# Mutating a minibinder against a bacterial ArsR-family regulator

The target is a bacterial helix-turn-helix transcriptional regulator of the ArsR family.

Target sequence: MDFDKTKNYAREAEILKALGHPVRLKIVAGLLSETCNVKKIWECLELPQATVSQHLALLKSKGIIEGHRTGVEVFYTVISDDARRIVQAVFQLSNPL

Starting binder: ELRELRNELPPDERAAFSRYLTLAEAGDLSEEAQQKLMPSSMDFFTAVYRRRDGDDDDDDDDDDDEEILAAAAEAFADLYDRWRARQ

Here is the predicted structure of the unmutated complex.
């Protein structure tokens, strides 16, 4: 099997590692369904604020999500096409839309 | 997770992280303080994670992250001092 020299396996592996956590996978899947502010994400997960902040920051540091400030609120969108495709592939068995 | 991240930090950043954890667990922060704490925590953690990923040979981005870390630590200290004064 010949490896494609033009692929950056390290970046893709980092994305997979970031998504390889139940909480982070849930965050990304939820954000693909709708744009959510930080407070809503925190409430839906029913997790301590520090835990949610840590997971969100990890996703942001890998370029998977981006925060957008609107006044006193920050909301997040998924910006990584790779992360989007991975999550859609994992959950598209019941493609609803 | 949080414990492992804390152990990787230099002492001054550990102090900032400890202040953040105390505030996050306090339960009696004003809404204004909560709205400041969350963005500062995102800045802190994001810069820490970027530094860990910066094992590449490129150091130019680290200067911005160090400034971000310092600003977040200052925000934690300010919020912590205000919270303690109200106890």
């Amino acid at each position: 099997m010949d490896f494609d020299k033009t692929k950056n396996y390290a970046r893709e592996a980092e994305i997979l590692k970031a998504l390889g956590h139940p909480v982070r996978l849930k965050i990304v899947a939820g954000l693909l369904s709708e744009t959510c502010n930080v407070k809503k994400i925190w409430e839906c997960l029913e997790l301590p604020q520090a835990t949610v902040s840590q997971h969100l920051a990890l996703l942001k540091s890998k370029g998977i999500i981006e925060g957008h400030r609107t006044g006193v609120e920050v909301f997040y969108t998924v910006i990584s096409d790779d992360a989007r495709r991975i999550v859609q592939a994992v959950f598209q068995l019941s493609n609803p839309l | 997770e949080l414990r492992e991240l804390r152990n990787e930090l230099p002492p001054d950043e550990r102090a900032a992280f400890s202040r953040y954890l105390t505030l996050a667990e306090a339960g009696d922060l004003s809404e204004e303080a909560q709205q400041k704490l969350m963005p500062s925590s995102m800045d802190f953690f994001t810069a820490v994670y970027r530094r860990r990923d910066g094992d590449d040979d490129d150091d130019d981005d680290d200067d911005d992250d160090e400034e971000i870390l310092a600003a977040a630590a200052e925000a934690f200290a300010d919020l912590y001092d205000r919270w303690r004064a109200r106890q």

Every structure and binding effect described here is computed rather than measured.

## Round 1

Together, M42E and A73R are predicted to be very harmful relative to the starting binder, our first reference. In that binder, Met42 on helix 3 lies against the target's Ser53, Leu56, Ala57 and Tyr76, while Ala73 on helix 4 has no lasting contact. The variant cannot be placed reliably, so it is unclear whether anything replaces the methionine's largely nonpolar packing.

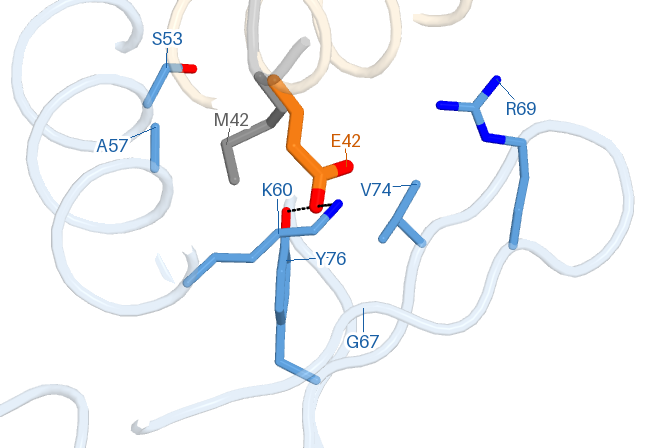
M42E near target Ser53, Ala57, Lys60 and Tyr76, with the old side chain in gray, the new one in orange and target residues in blue. Each close-up shows one of several predicted models, with close polar atoms joined by dashes; the text goes by what most predictions agree on, which may be fewer bonds.

## Round 2

The pair L2A and L37M is predicted to do serious harm. The binder's Leu2, on helix 1, rests on target Ala50 and Gln54, and its Leu37 only grazes target Gln49. Alanine may be too short to cover that patch, but the variant's binding mode is too uncertain to tell.

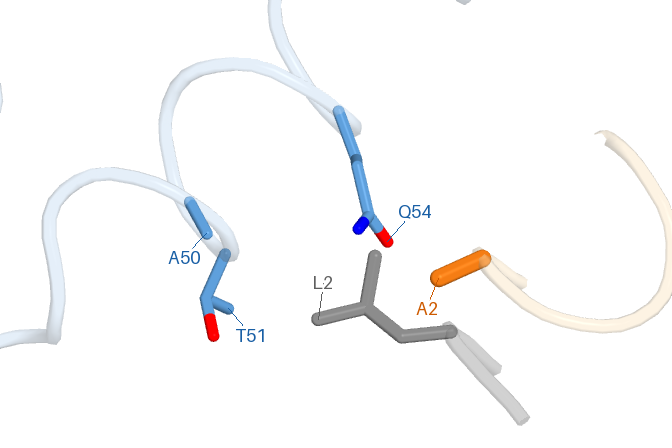
L2A beside target Ala50, Thr51 and Gln54.

## Round 3

Y20F, A24G and P39V are predicted to be highly harmful in combination. On binder helix 2, Tyr20 leans on target Ala50 and Ala24 just reaches it, while Pro39 on helix 3 brushes target Arg69. No dependable complex emerges. Glycine's tendency to loosen helices is one possible cause.

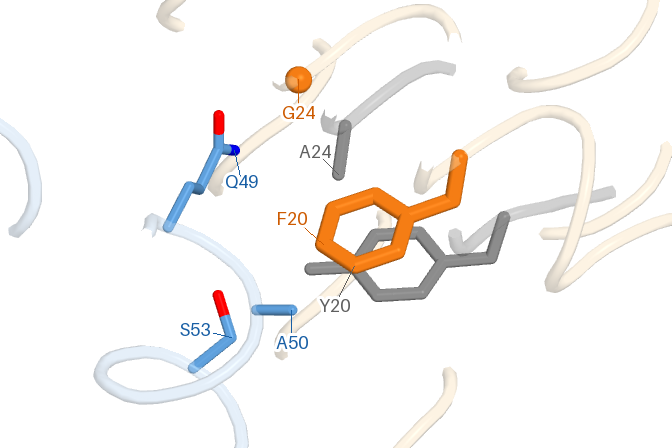
Y20F and A24G with target Gln49, Ala50 and Ser53.

## Round 4

With M38D, M42D and D53N, the predicted effect is severely harmful. In the reference, Met38 contacts target Val38 and Ser53, and Asp53 forms a salt bridge with target Lys62, despite lying near the like-charged Glu14. Shortening both methionines to aspartate and neutralizing Asp53 plausibly costs packing and charge pairing at once, though the variant's position is unresolved.

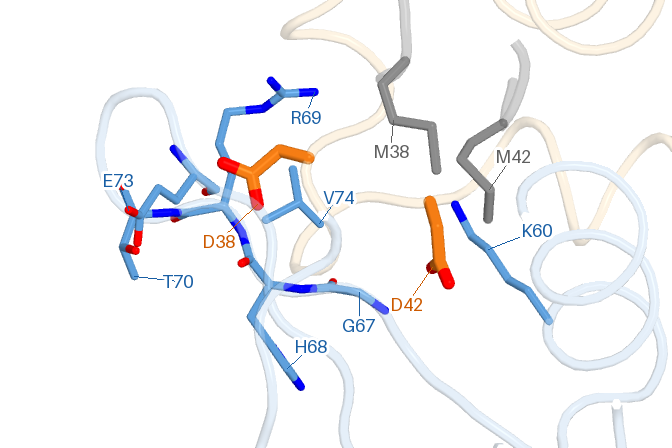
M42D and M38D overlaid on the reference pose, near target Lys60, Arg69 and Val74.

## Round 5

P39A with M42E is predicted to be harmful. The binder gives up Pro39's glancing contact with target Arg69 and Met42's packing around target Leu56 and Ala57. Alanine probably offers too little surface to compensate, although no trustworthy pose is available to check this.

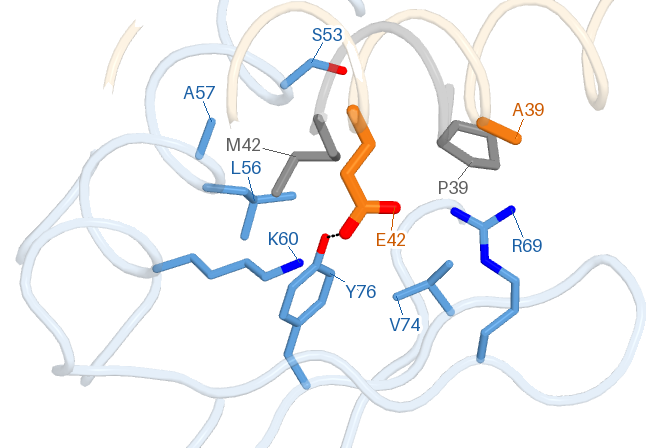
M42E and P39A among target Leu56, Ala57, Lys60, Val74 and Tyr76.

## Round 6

P39L, M42E and A77N are predicted to be helpful, and this variant becomes the reference. The binder's Leu39 reaches target Val74, and Glu42 forms a salt bridge with target Lys60 and a hydrogen bond with target Tyr76. On helix 4, where Ala77 had no stable contact, Asn77 nestles against target Pro48 and Ala50 and hydrogen-bonds to the backbone of Gln49 and Ala50.

The binder also shifts. Its Leu2 and Tyr20 let go of target Ala50, while its Phe76, Tyr80 and Tyr49 meet target Ala50, Gln49 and Ser61, respectively. Since M42E also appeared in harmful variants, its value seems to depend on the accompanying mutations.

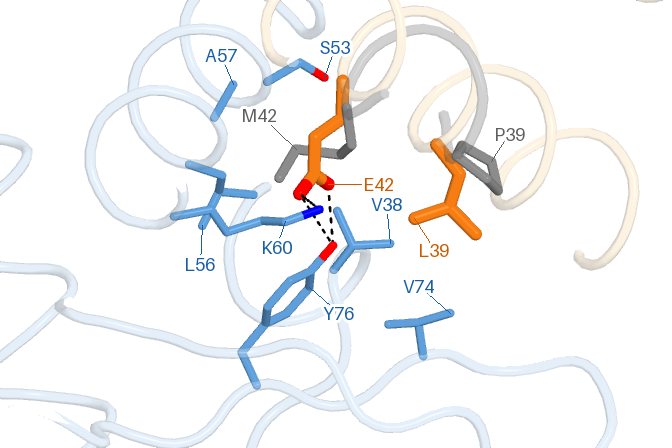
M42E and P39L with target Ala57, Lys60, Val74 and Tyr76.

## Round 7

Adding Q34E and T46V, both on helix 3, is predicted to help, and both are kept. Gln34 only skimmed target Lys39 and Trp42, whereas Glu34 forms a salt bridge with the lysine. Val46 settles against target Ala57, which Thr46 hardly reached. Exchanging a hydroxyl for a methyl group suits that nonpolar spot, but either mutation could account for the gain.

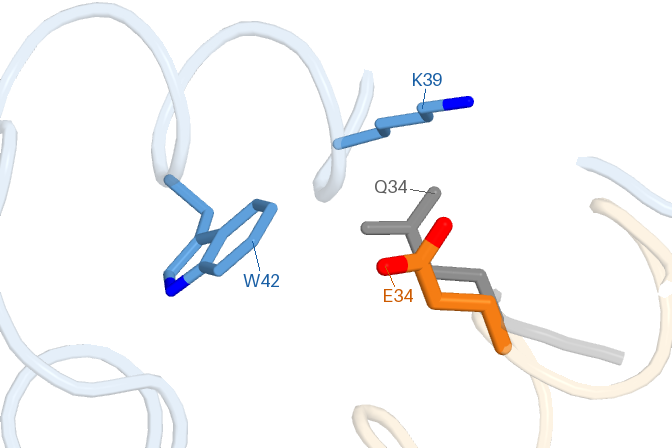
Q34E next to target Lys39 and Trp42.

## Round 8

E42F and F45H are predicted to be strongly harmful. A phenylalanine cannot keep Glu42's salt bridge to target Lys60 or its hydrogen bond to target Tyr76. Histidine is smaller and more polar than Phe45, which covers target Ala50, Ser53 and Gln54. Either mismatch might explain why no clear binding mode is found.

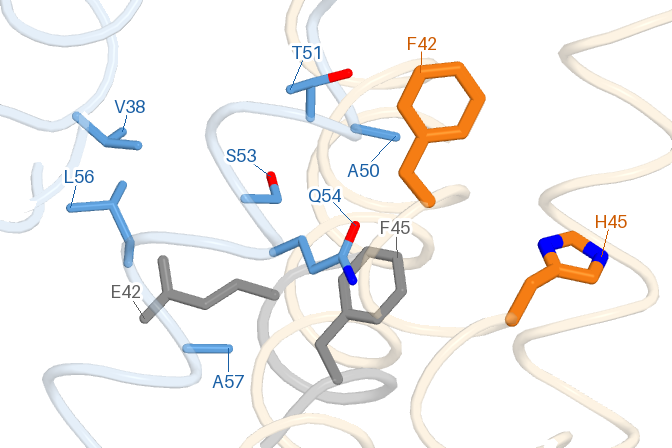
E42F and F45H superimposed on the reference pose, with target Ala50, Ser53, Gln54 and Ala57.

## Round 9

The prediction for Q35E, L39A and D53N is a harmful one. Like Gln35, the binder's Glu35 touches target Glu73, but it now brings like charges together. Ala39 falls short of target Val74, and the neutral Asn53 loses the salt bridge to target Lys62. Each could contribute.

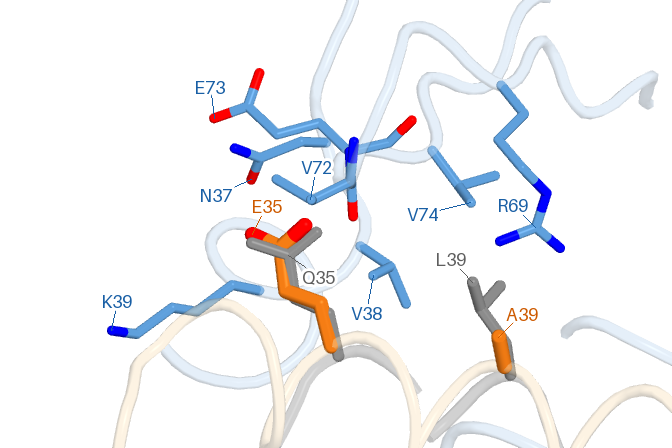
Q35E and L39A near target Val72, Glu73 and Val74.

## Round 10

E42D, Y49R and F76L are together predicted to be very harmful. The mutations shorten the acid that reaches target Lys60, replace the tyrosine lying across target Ala57, Leu58 and Ser61, and remove the ring resting on target Ala50. Losing aromatic cover is a plausible cause, but the variant cannot be positioned well enough to show it.

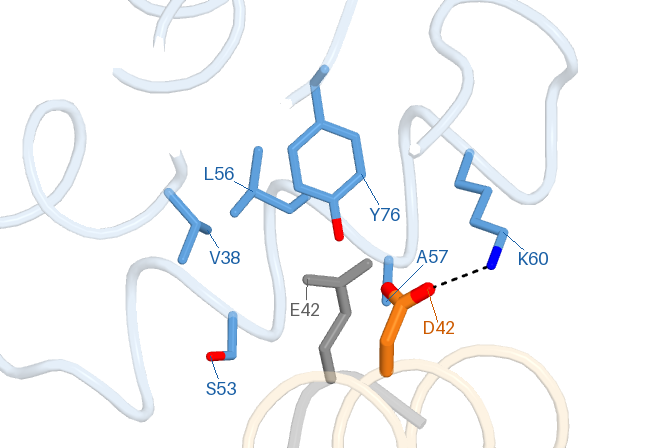
E42D with target Ser53, Lys60 and Tyr76.

## Round 11

K36D, A47L and D62E are predicted to be helpful and join the reference. Lys36 on helix 3 had no regular partner, whereas Asp36 forms a salt bridge with target Arg69. The binder's Gln35 also moves from target Glu73 to Val38. Binder positions 47 and 62 make no lasting contact before or after, so the charge reversal is the likeliest contributor, though it is not tested alone.

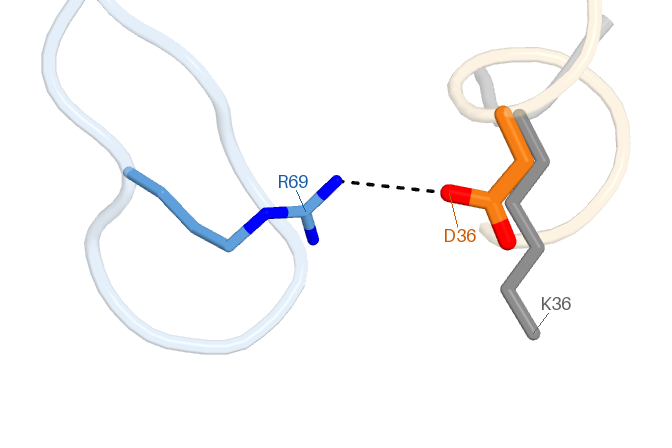
K36D beside target Arg69.

## Round 12

L39Q and E42D are predicted to do harm. The binder's polar Gln39 loses the contact with target Val74. Asp42 keeps the bonds to target Lys60 and Tyr76 and adds a hydrogen bond to Ser53, but no longer lies against Ala57. The binder's Met38 also loses a backbone hydrogen bond to target Ser53. Keeping the charge pair seems not to make up for lost packing.

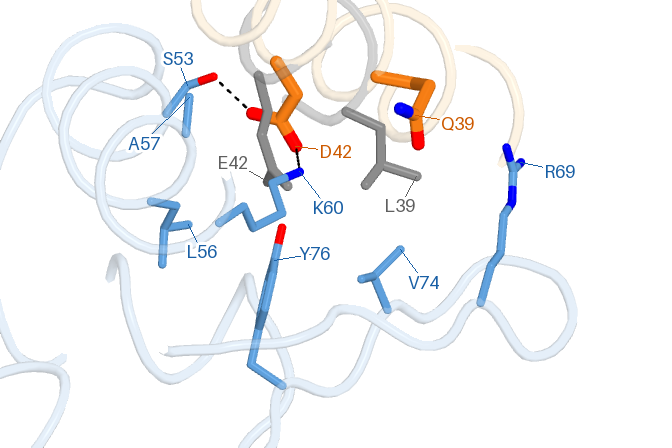
E42D and L39Q with target Ser53, Lys60, Val74 and Tyr76.

## Round 13

Introducing T22E and A73R is predicted to be helpful, so both carry forward. Binder position 22 remains without a stable contact. Ala73 scarcely reached the target, but the long Arg73 stretches over target Ala50, Thr51 and Gln54 and hydrogen-bonds to Gln54, as the binder's Tyr49 now does too. A73R was part of a harmful pair in round 1, so it may rely on the shifted pose from round 6.

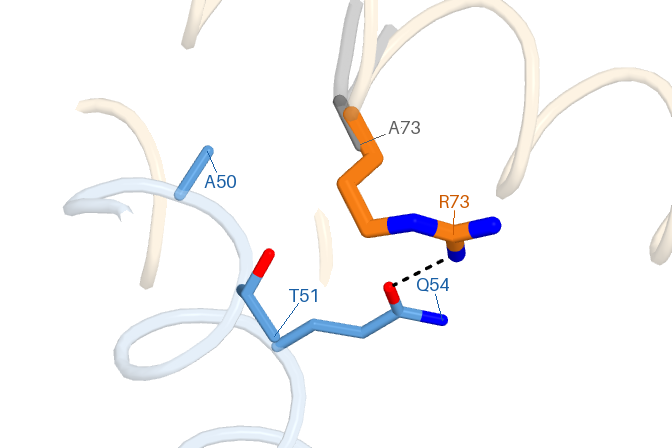
A73R with target Ala50, Thr51 and Gln54.

## Round 14

L37H, L69E and N77M are predicted to be severely harmful. The binder's Leu37 and Leu69 only graze target Gln49 and Gln54, but its Asn77 hydrogen-bonds to target Thr51 and the backbone of Gln49 and Ala50. Methionine cannot reproduce those bonds, and replacing the leucines with polar residues might also disturb the binder's fold. No reliable pose is obtained to settle the matter.

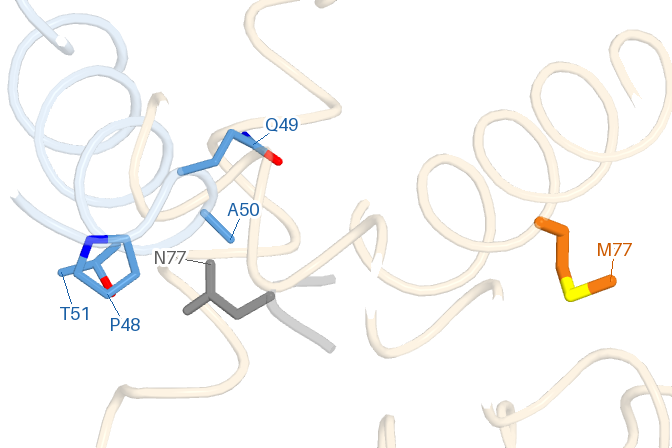
N77M overlaid on the reference pose, near target Pro48, Gln49, Ala50 and Thr51.

## Round 15

For L39M and F45L, the predicted effect is highly harmful. The binder's Met39 still touches target Val74. Leu45 retains target Ser53, Gln54 and Ala57 but misses Ala50, which Phe45 covered. Elsewhere, the binder's Glu31 loses a salt bridge to target Lys39, and its Met38 a backbone hydrogen bond to target Ser53. The larger ring may help seat the whole helix, though F45L is not tested alone.

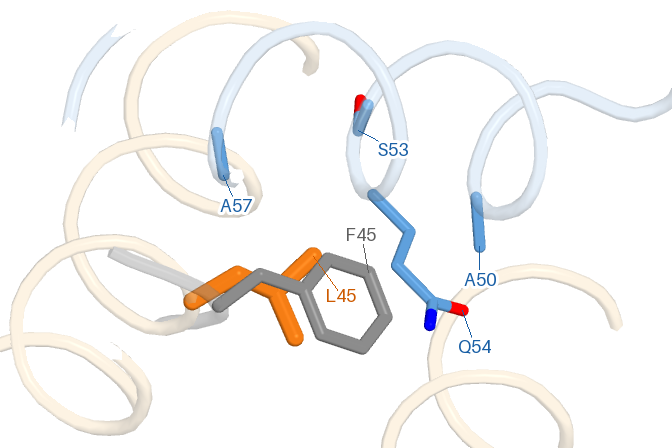
F45L with target Ala50, Ser53, Gln54 and Ala57.

## Round 16

L39Y and S41L are predicted to be very harmful as a pair. The binder's Tyr39 keeps target Val74 and adds Arg69, while Leu41 trades serine's hydrogen bonds to target Gln49 and Ser53 for contact with Ala50. The binder's Tyr20 also parts from target Gln49, and its Glu34 from target Lys39. The extra bulk probably disrupts a close polar fit.

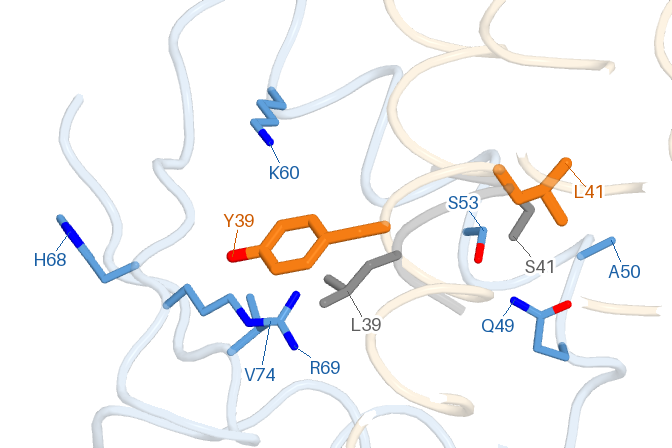
L39Y and S41L near target Gln49, Ser53, Arg69 and Val74.

## Round 17

E1S, D60E and D65F are predicted to be helpful and are retained. None of these binder positions, at the N-terminus and on helix 4, touches the target consistently before or after. The binder's Arg50 even loses contact with target Ser61, and its Asn77 the hydrogen bond to target Thr51. The contacts do not explain this gain.

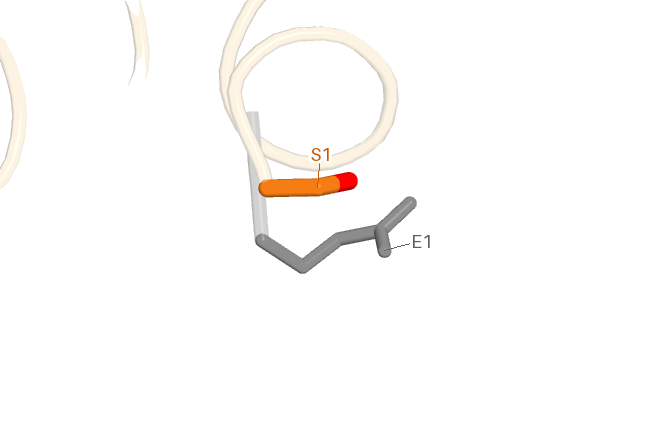
E1S, with no target residue close enough to be drawn.

## What the target asks of a binder

The best design combines the mutations of rounds 6, 7, 11, 13 and 17. It is predicted to bind far better than the starting binder, with a confidently modelled interface.

Final binder: SLRELRNELPPDERAAFSRYLELAEAGDLSEEAEQDLMLSSEDFFVLVYRRRDGDDDDDEDEDDFEEILAAAREAFNDLYDRWRARQ

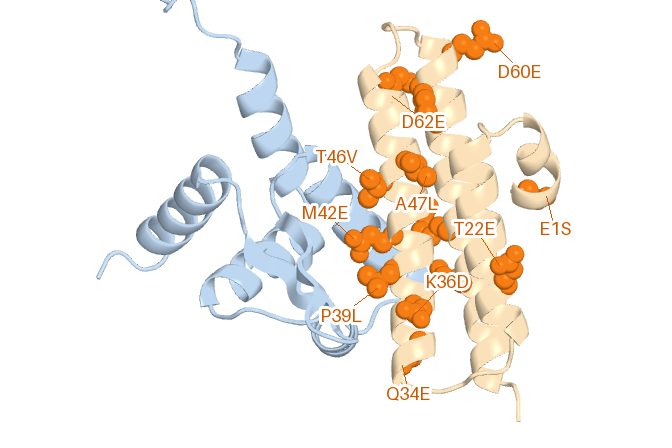
The final complex, with the target in pale blue, the binder in pale orange and side chains that differ from the start as orange spheres.

Binder helix 3 carries most of the interface. Along it, the predictions favor nonpolar and aromatic side chains: Met38 against target Val38 and Trp42, Leu39 against target Val74, and Phe45, Val46 and Tyr49 around target Ala57. The binder's small Ser41 supplies hydrogen bonds to target Gln49 and Ser53.

The predictions also favor acids facing the target's lysines. The binder's Glu42 pairs with Lys60 and its Asp53 with Lys62. In the final model, the binder's Glu31 holds Lys39 while Glu34 lies against target Trp42, and the Asp36 salt bridge from round 11 is no longer evident.

On helix 4, the favored residues are a long Arg73 reaching target Gln54, an Asn77 that bonds to the backbone of target Gln49 and Ala50, and the aromatic Phe76 and Tyr80 covering those same residues.

The predictions disfavor short or polar side chains at binder position 39, a smaller residue at 45, bulk at 41, an acid facing target Glu73, and giving up the polar bonds of Glu42, Asp53 or Asn77. Because every mutation was tried alongside others, these preferences are inferences about combinations.